Editing a minibinder against a serine aminopeptidase S33 domain-containing protein

The target is a serine aminopeptidase S33 domain-containing protein: MATIATEETEIVLKDGHKLFAKEWKTPEAPVASVVFLHGFSDHCGAYYDLFPDLATQGINIYAFDQRGWGKSSLEKKHWGLTGGTADVLADLDEIITARLAWSESQPTRPPVFLVGHSAGGALTLTYAYSGSLRSTLAGFAAFSPFIALSPAEKPNSIVLMVGRLASRVMPNFQMLNKLDPNNVSRDPAVCKTFAEDKLCHDTGTLAGLSGMLERGARLLEAEYVKKFDKKKPVIVLHGNADKVTDFNASKQFFALLEAEDKEFKEYDGWYHKLHADLPENRKEFSGNIADWLLKRTDTIKKAEVPTANL

The starting binder is: MSEEIASAVRELLKKVEENKDRFEPPNGEEVYAYISRKVDEMIAELEAQGSDDPETKLELAILRELKAELEAEA

Here is the predicted structure of the unmutated complex.
Amino acid sequence: MATIATEETEIVLKDGHKLFAKEWKTPEAPVASVVFLHGFSDHCGAYYDLFPDLATQGINIYAFDQRGWGKSSLEKKHWGLTGGTADVLADLDEIITARLAWSESQPTRPPVFLVGHSAGGALTLTYAYSGSLRSTLAGFAAFSPFIALSPAEKPNSIVLMVGRLASRVMPNFQMLNKLDPNNVSRDPAVCKTFAEDKLCHDTGTLAGLSGMLERGARLLEAEYVKKFDKKKPVIVLHGNADKVTDFNASKQFFALLEAEDKEFKEYDGWYHKLHADLPENRKEFSGNIADWLLKRTDTIKKAEVPTANL
Amino acid sequence: MSEEIASAVRELLKKVEENKDRFEPPNGEEVYAYISRKVDEMIAELEAQGSDDPETKLELAILRELKAELEAEA
């Protein structure tokens, strides 16, 4: 059995901050590539078989631990120090720039997609309408995106304003925002692994938490969703029993989205971590993402062939 | 409105107390002294703008309540 080769590297951002990055390499020259965005209290090493499954099908995976998370921020005082939305998008600009250069250096020049989970899913969708390099990306896939909290847990407007003002007063103030591990997957082993993972520290800063909430809220505002490039493919995948991020908010976003190529995949009875559902189900999820990516790759490659020789 | 603001501010300060060891204010300031100084700055800024819109009024009401709660702890 051939094992997918991986490479761990370090990204040095313009401000000197260092990020942990990991690449899952394809057995042959890549036909497509992904820049991957993890969610809150997560890291790129916690995606189970998703990345090897995609790499086996010719899809290079470049993932990194975002500022404030995982191996990019090992000291507790740095936990959750993501900055605000502008800072997070600027970090992505640097990483996407490097990955576009990497793609150009490959004989196949694989298209570059942005794919994200949870808060990383909402960030993927935010980049799709506001990111500086959005026009250079081949498409956007978000699974279990953090667009909204459930209605029963939504704070009233005064509490939201207190939080916004607090984030202006003490933007770097760290708060433990404990996630219930039993809500992340139907597989108890996944829940136990998440609960015991010291890199999943559940600690955000007020600025980081405020930015995360803001990015999700804007995805439900028609004036912002209209900014999506209609020619860029978008897929949203969500479990309808997700207890962490609101499945219905993803459907509301999808209804607002005017993309010419848009898909919604509903996973009946699945929880938050589609990539880490019951073991027998994981290939279904990875297969669906792979199929979506490869189909768009084929479309792009066909458009590059001159018709005069046909 | 005033009761909702006081309740939200008290809840914020409770979370600050529970998590203060996870926050290092600049220059080694004590956490509540830092918060008090930043609140004073924000109140002064908003008052200098002189806006009378509902959002600014709500912001000032929240900041003044936060200031009052901090002073009650002194």

All structures and binding outcomes here are predicted, not measured.

According to the structural model, I35→L + I62→Y greatly decreases binding relative to the starting binder, our working design. Binder position 35, in helix 2, still meets target M170, and position 62, in helix 3, still lies against target M161, V162 and L165. Elsewhere, however, binder I5 leaves target I158, binder R22 comes off target Q174, and binder Y34 loses its hydrogen bond to the target's V169 backbone. The bulky tyrosine may shift the whole binder, though the leucine could contribute.

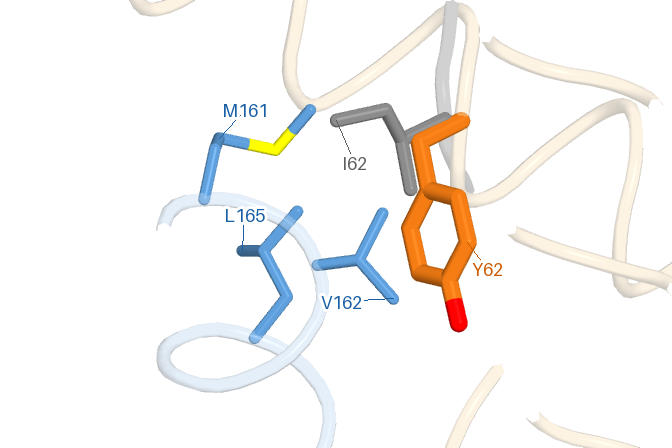
I62→Y is shown with the old side chain in gray, the new one in orange, and target M161, V162 and L165 in blue. These views use one predicted model apiece and draw its polar contacts as dashes; some don't hold up in repeat predictions, and the text doesn't count them.

As for E4→Q + K15→F, both in helix 1, the binder ends up with worse predicted binding. Glutamine keeps the contact with target I158, and phenylalanine reaches target F173 as well as the lysine's partner, M175. Binder R22 and Y34 gain contacts, but A8, L12 and V16 lose target V162, A166 and F173, respectively. The ring may fit only at the expense of its own helix's seating.

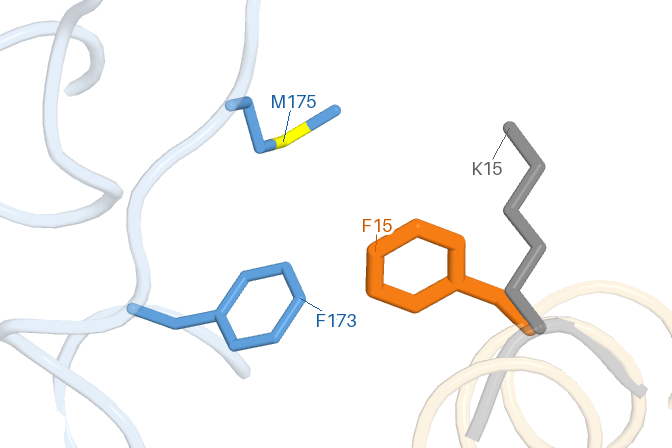
K15→F is shown near target F173 and M175, with the old binder superimposed on the new pose.

Within the binder, the N19→P + E59→F change sharply decreases predicted affinity. In the working design, N19 rests on target F173 and M175, while E59 touches target M161 and L165 and forms a salt bridge with R168. The variant cannot be placed reliably, so its contacts are unknown. Proline lacks a backbone amide hydrogen and could disrupt helix 1, and phenylalanine cannot make the salt bridge.

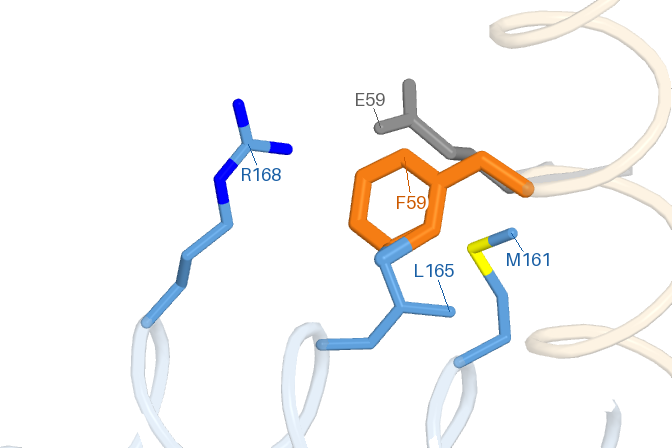
E59→F is shown with target M161, L165 and R168.

K15→L + V16→M in the binder is expected to lower affinity. Where lysine lay against target M175, leucine only grazes it and F173. Methionine keeps the valine's contact with target M170 but gives up F173. Binder R22 also loses target Q174 and T203, and the salt bridge to target R168 passes from binder E59 to E45. Helix 1 seems to loosen its hold on the target's loop and strands.

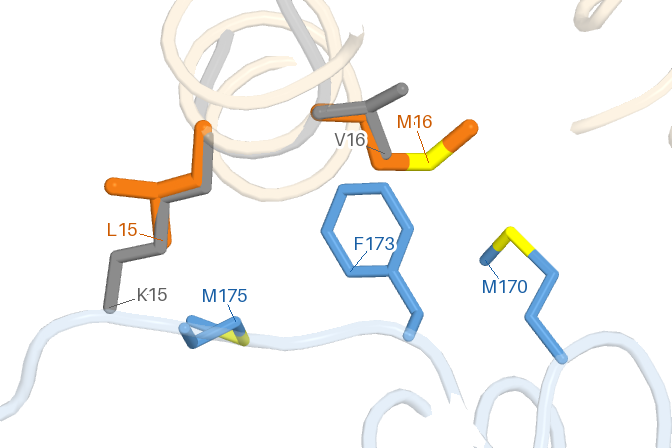
V16→M and K15→L are shown with target M170, F173 and M175.

Per the model, binding after Y34→F + E59→F moves downward relative to the working design. Without its hydroxyl, binder residue 34 cannot hydrogen bond to the target's V169 backbone and merely brushes V169 and M170. Binder F59 retains target M161 but loses L165 and R168. Both edits remove a polar interaction, and a new contact from binder L58 to target I158 apparently does not compensate.

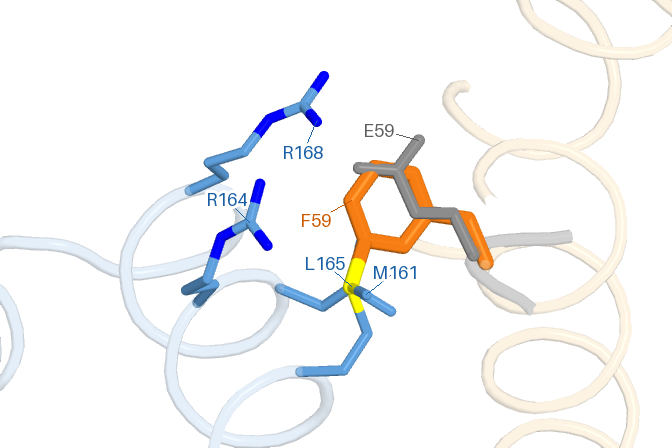
E59→F is shown beside target M161, R164, L165 and R168.

According to the structural model, E4→S + M42→W greatly decreases binding. Serine scarcely reaches target I158, which the longer glutamate covered. Tryptophan, in helix 2, keeps the methionine's contacts with target R168 and V169 and adds L165. Lost packing at position 4 or excess bulk at 42 could be responsible, but the contacts do not explain so large a drop.

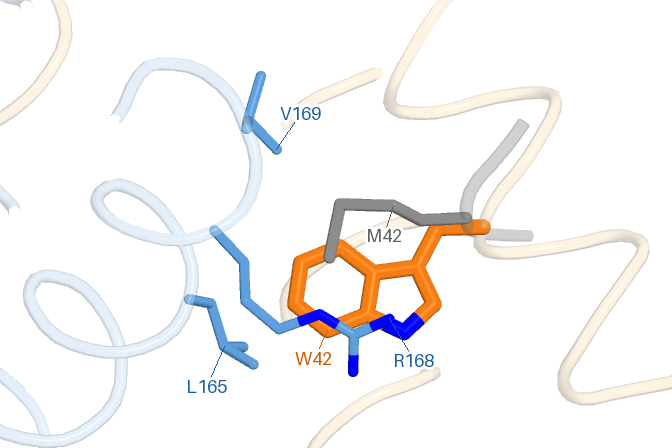
M42→W is shown with target L165, R168 and V169.

As for R22→S + L63→F, the binder is predicted to bind about as well as before, and the working design stays unchanged. Serine still touches target Q174 but loses the hydrogen bond to T203. Phenylalanine extends the leucine's reach from target L165 to V169, while binder M42 loses V169 and binder E59 loses target M161. Either the hydrogen bond matters little, or gains and losses cancel.

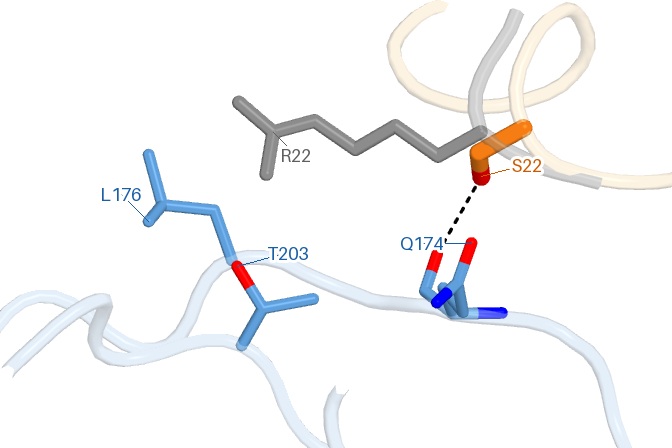
R22→S is shown with target Q174, L176 and T203.

Within the binder, the R22→M + K38→R change increases predicted affinity, and both edits enter the working design. Methionine, at the end of helix 1, trades the hydrogen bond to target T203 for packing along the strand at Q174, M175 and L176. Arginine, in helix 2, keeps the lysine's contact with target V169 and adds hydrogen bonds to the backbone of R168 and V169. Its guanidinium group plausibly suits the free carbonyls at the end of that target helix, though neither edit is tested alone.

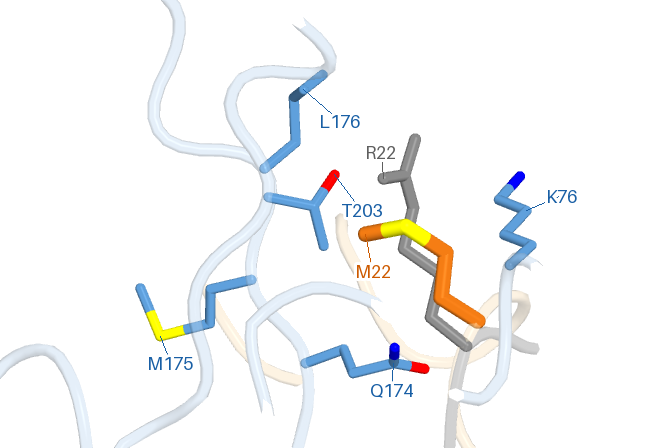
R22→M is shown among target K76, Q174, M175, L176 and T203.

V31→I + M42→L in the binder is expected to raise affinity further, and this helix 2 pair is also carried forward. Valine hardly reached target F173, whereas isoleucine, one carbon larger, rests against it. Leucine keeps target R168 but releases V169, and binder E45 gains a salt bridge to R168. The benefit may come from filling the gap beside F173, from a better arrangement around R168, or from both.

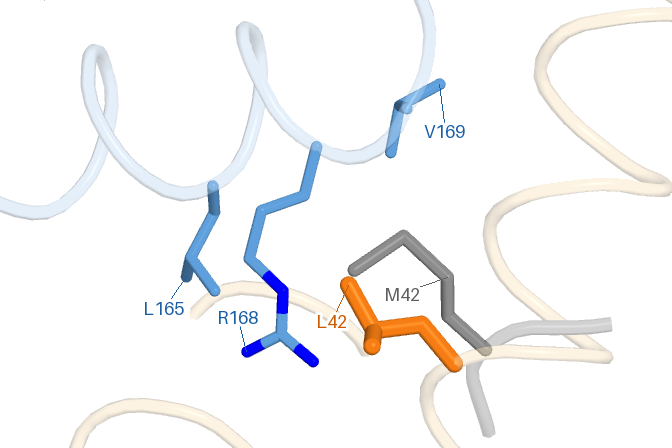
M42→L is shown with target L165, R168 and V169.

Per the model, binding after L42→D + E59→A falls below that of the new working design. Despite its complementary charge, aspartate only skims target R168, where leucine packed, and neighboring V169. Alanine keeps target L165 but loses M161. Both positions give up nonpolar contact, a likely reason for the decline.

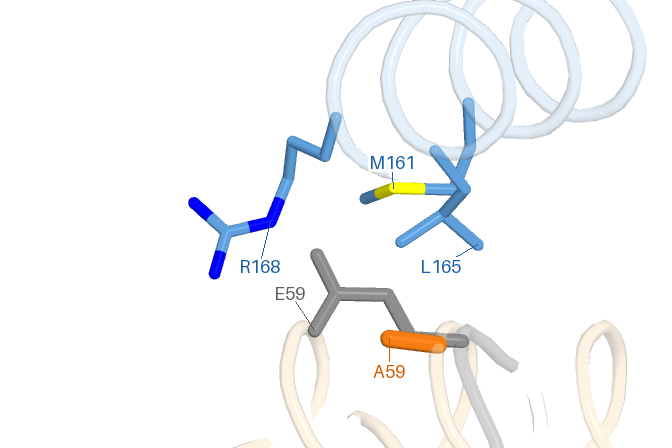
E59→A is shown with target M161, L165 and R168.

According to the structural model, L12→F + F23→Y leaves binding essentially unaffected, and neither edit is kept. Binder position 12 still meets target V162 and A166, and loop residue 23 adds target M170 to N172 and F173. Other contacts shift both ways: binder E55 gains a salt bridge to target R164, for instance, while binder R38 loses its hydrogen bond to target V169. The larger side chains seem to redistribute contacts without net benefit.

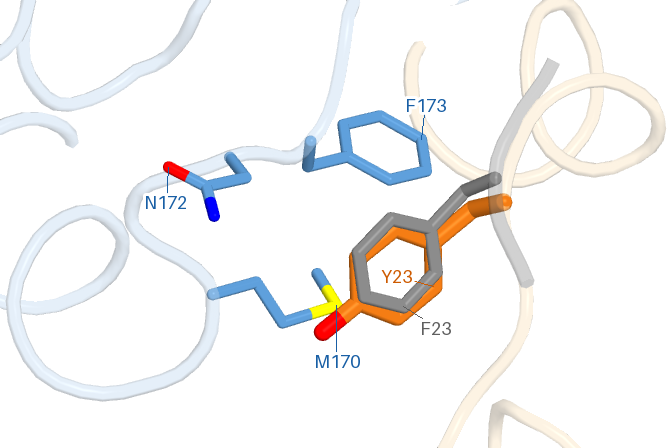
F23→Y is shown beside target M170, N172 and F173.

As for I5→L + A8→F, the binder ends up with far worse predicted binding. Leucine loses the isoleucine's steady contact with target I158. Alanine sat against target V159 and V162, whereas phenylalanine meets I158 and V159. A ring here may hold helix 1 away from the target helix, although the loss at position 5 could also matter.

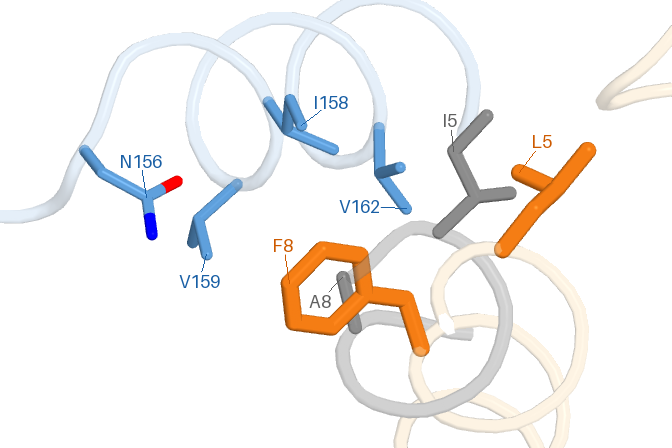
A8→F and I5→L are shown with target N156, I158, V159 and V162.

Within the binder, the A8→Y + R38→M change sharply decreases predicted affinity. Tyrosine keeps target V159 and V162 and adds I158. Methionine lies against target R168 and V169 but cannot donate the arginine's hydrogen bonds to their backbone. Those lost bonds and crowding at position 8 are both plausible causes.

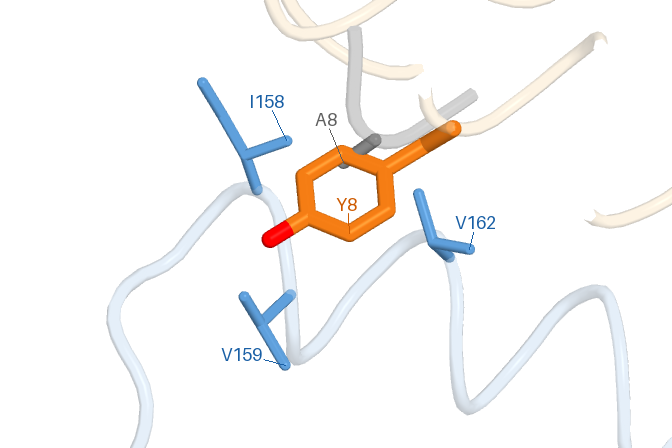
A8→Y is shown near target I158, V159 and V162, with the old binder superimposed on the new pose.

A8→P + E45→V in the binder is expected to leave affinity roughly intact, and the working design stands. Proline keeps target V159 but loses V162, and valine forfeits the salt bridge to target R168. Binder V16 and V39 pick up target M170 and V169, respectively, perhaps compensating. That even proline is tolerated suggests that compactness matters more than helix propensity at position 8.

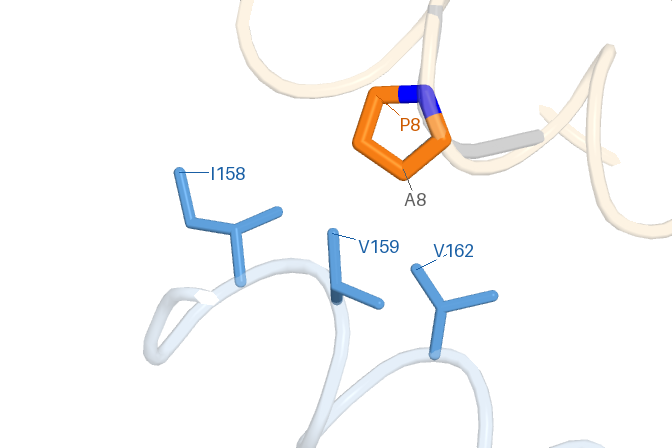
A8→P is shown with target I158, V159 and V162.

The best design carries R22→M + V31→I + K38→R + M42→L and is predicted to bind far better than the start, with a confidently modelled interface: MSEEIASAVRELLKKVEENKDMFEPPNGEEIYAYISRRVDELIAELEAQGSDDPETKLELAILRELKAELEAEA

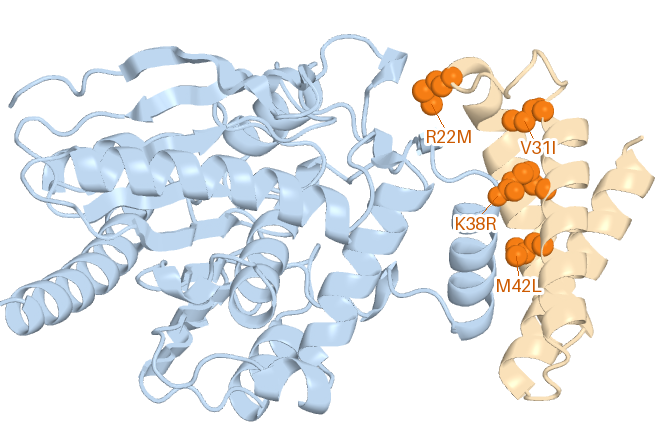
The final complex is shown with the target in pale blue, the binder in pale orange, and side chains that differ from the start as orange spheres.

The predictions favor a largely hydrophobic face covering the target's helix from I158 to V169 and the loop and strand beyond it. Along that helix, they favor binder I5, a compact residue at 8, leucine or phenylalanine at 12 and 63, and isoleucine at 62. Near target F173 and Q174, they favor isoleucine at binder position 31 and methionine at 22, with K15, V16 and N19 retained. At the end of the target helix, they favor hydrogen bond donors, binder Y34 and R38, alongside leucine at 42.

Variants fare worse in the predictions when they put aromatic rings at binder positions 8, 59 or 62, put tryptophan or aspartate at 42, shorten E4 or E59, or remove the donors at 34 or 38. Because every edit comes paired with another, each of these preferences remains an inference.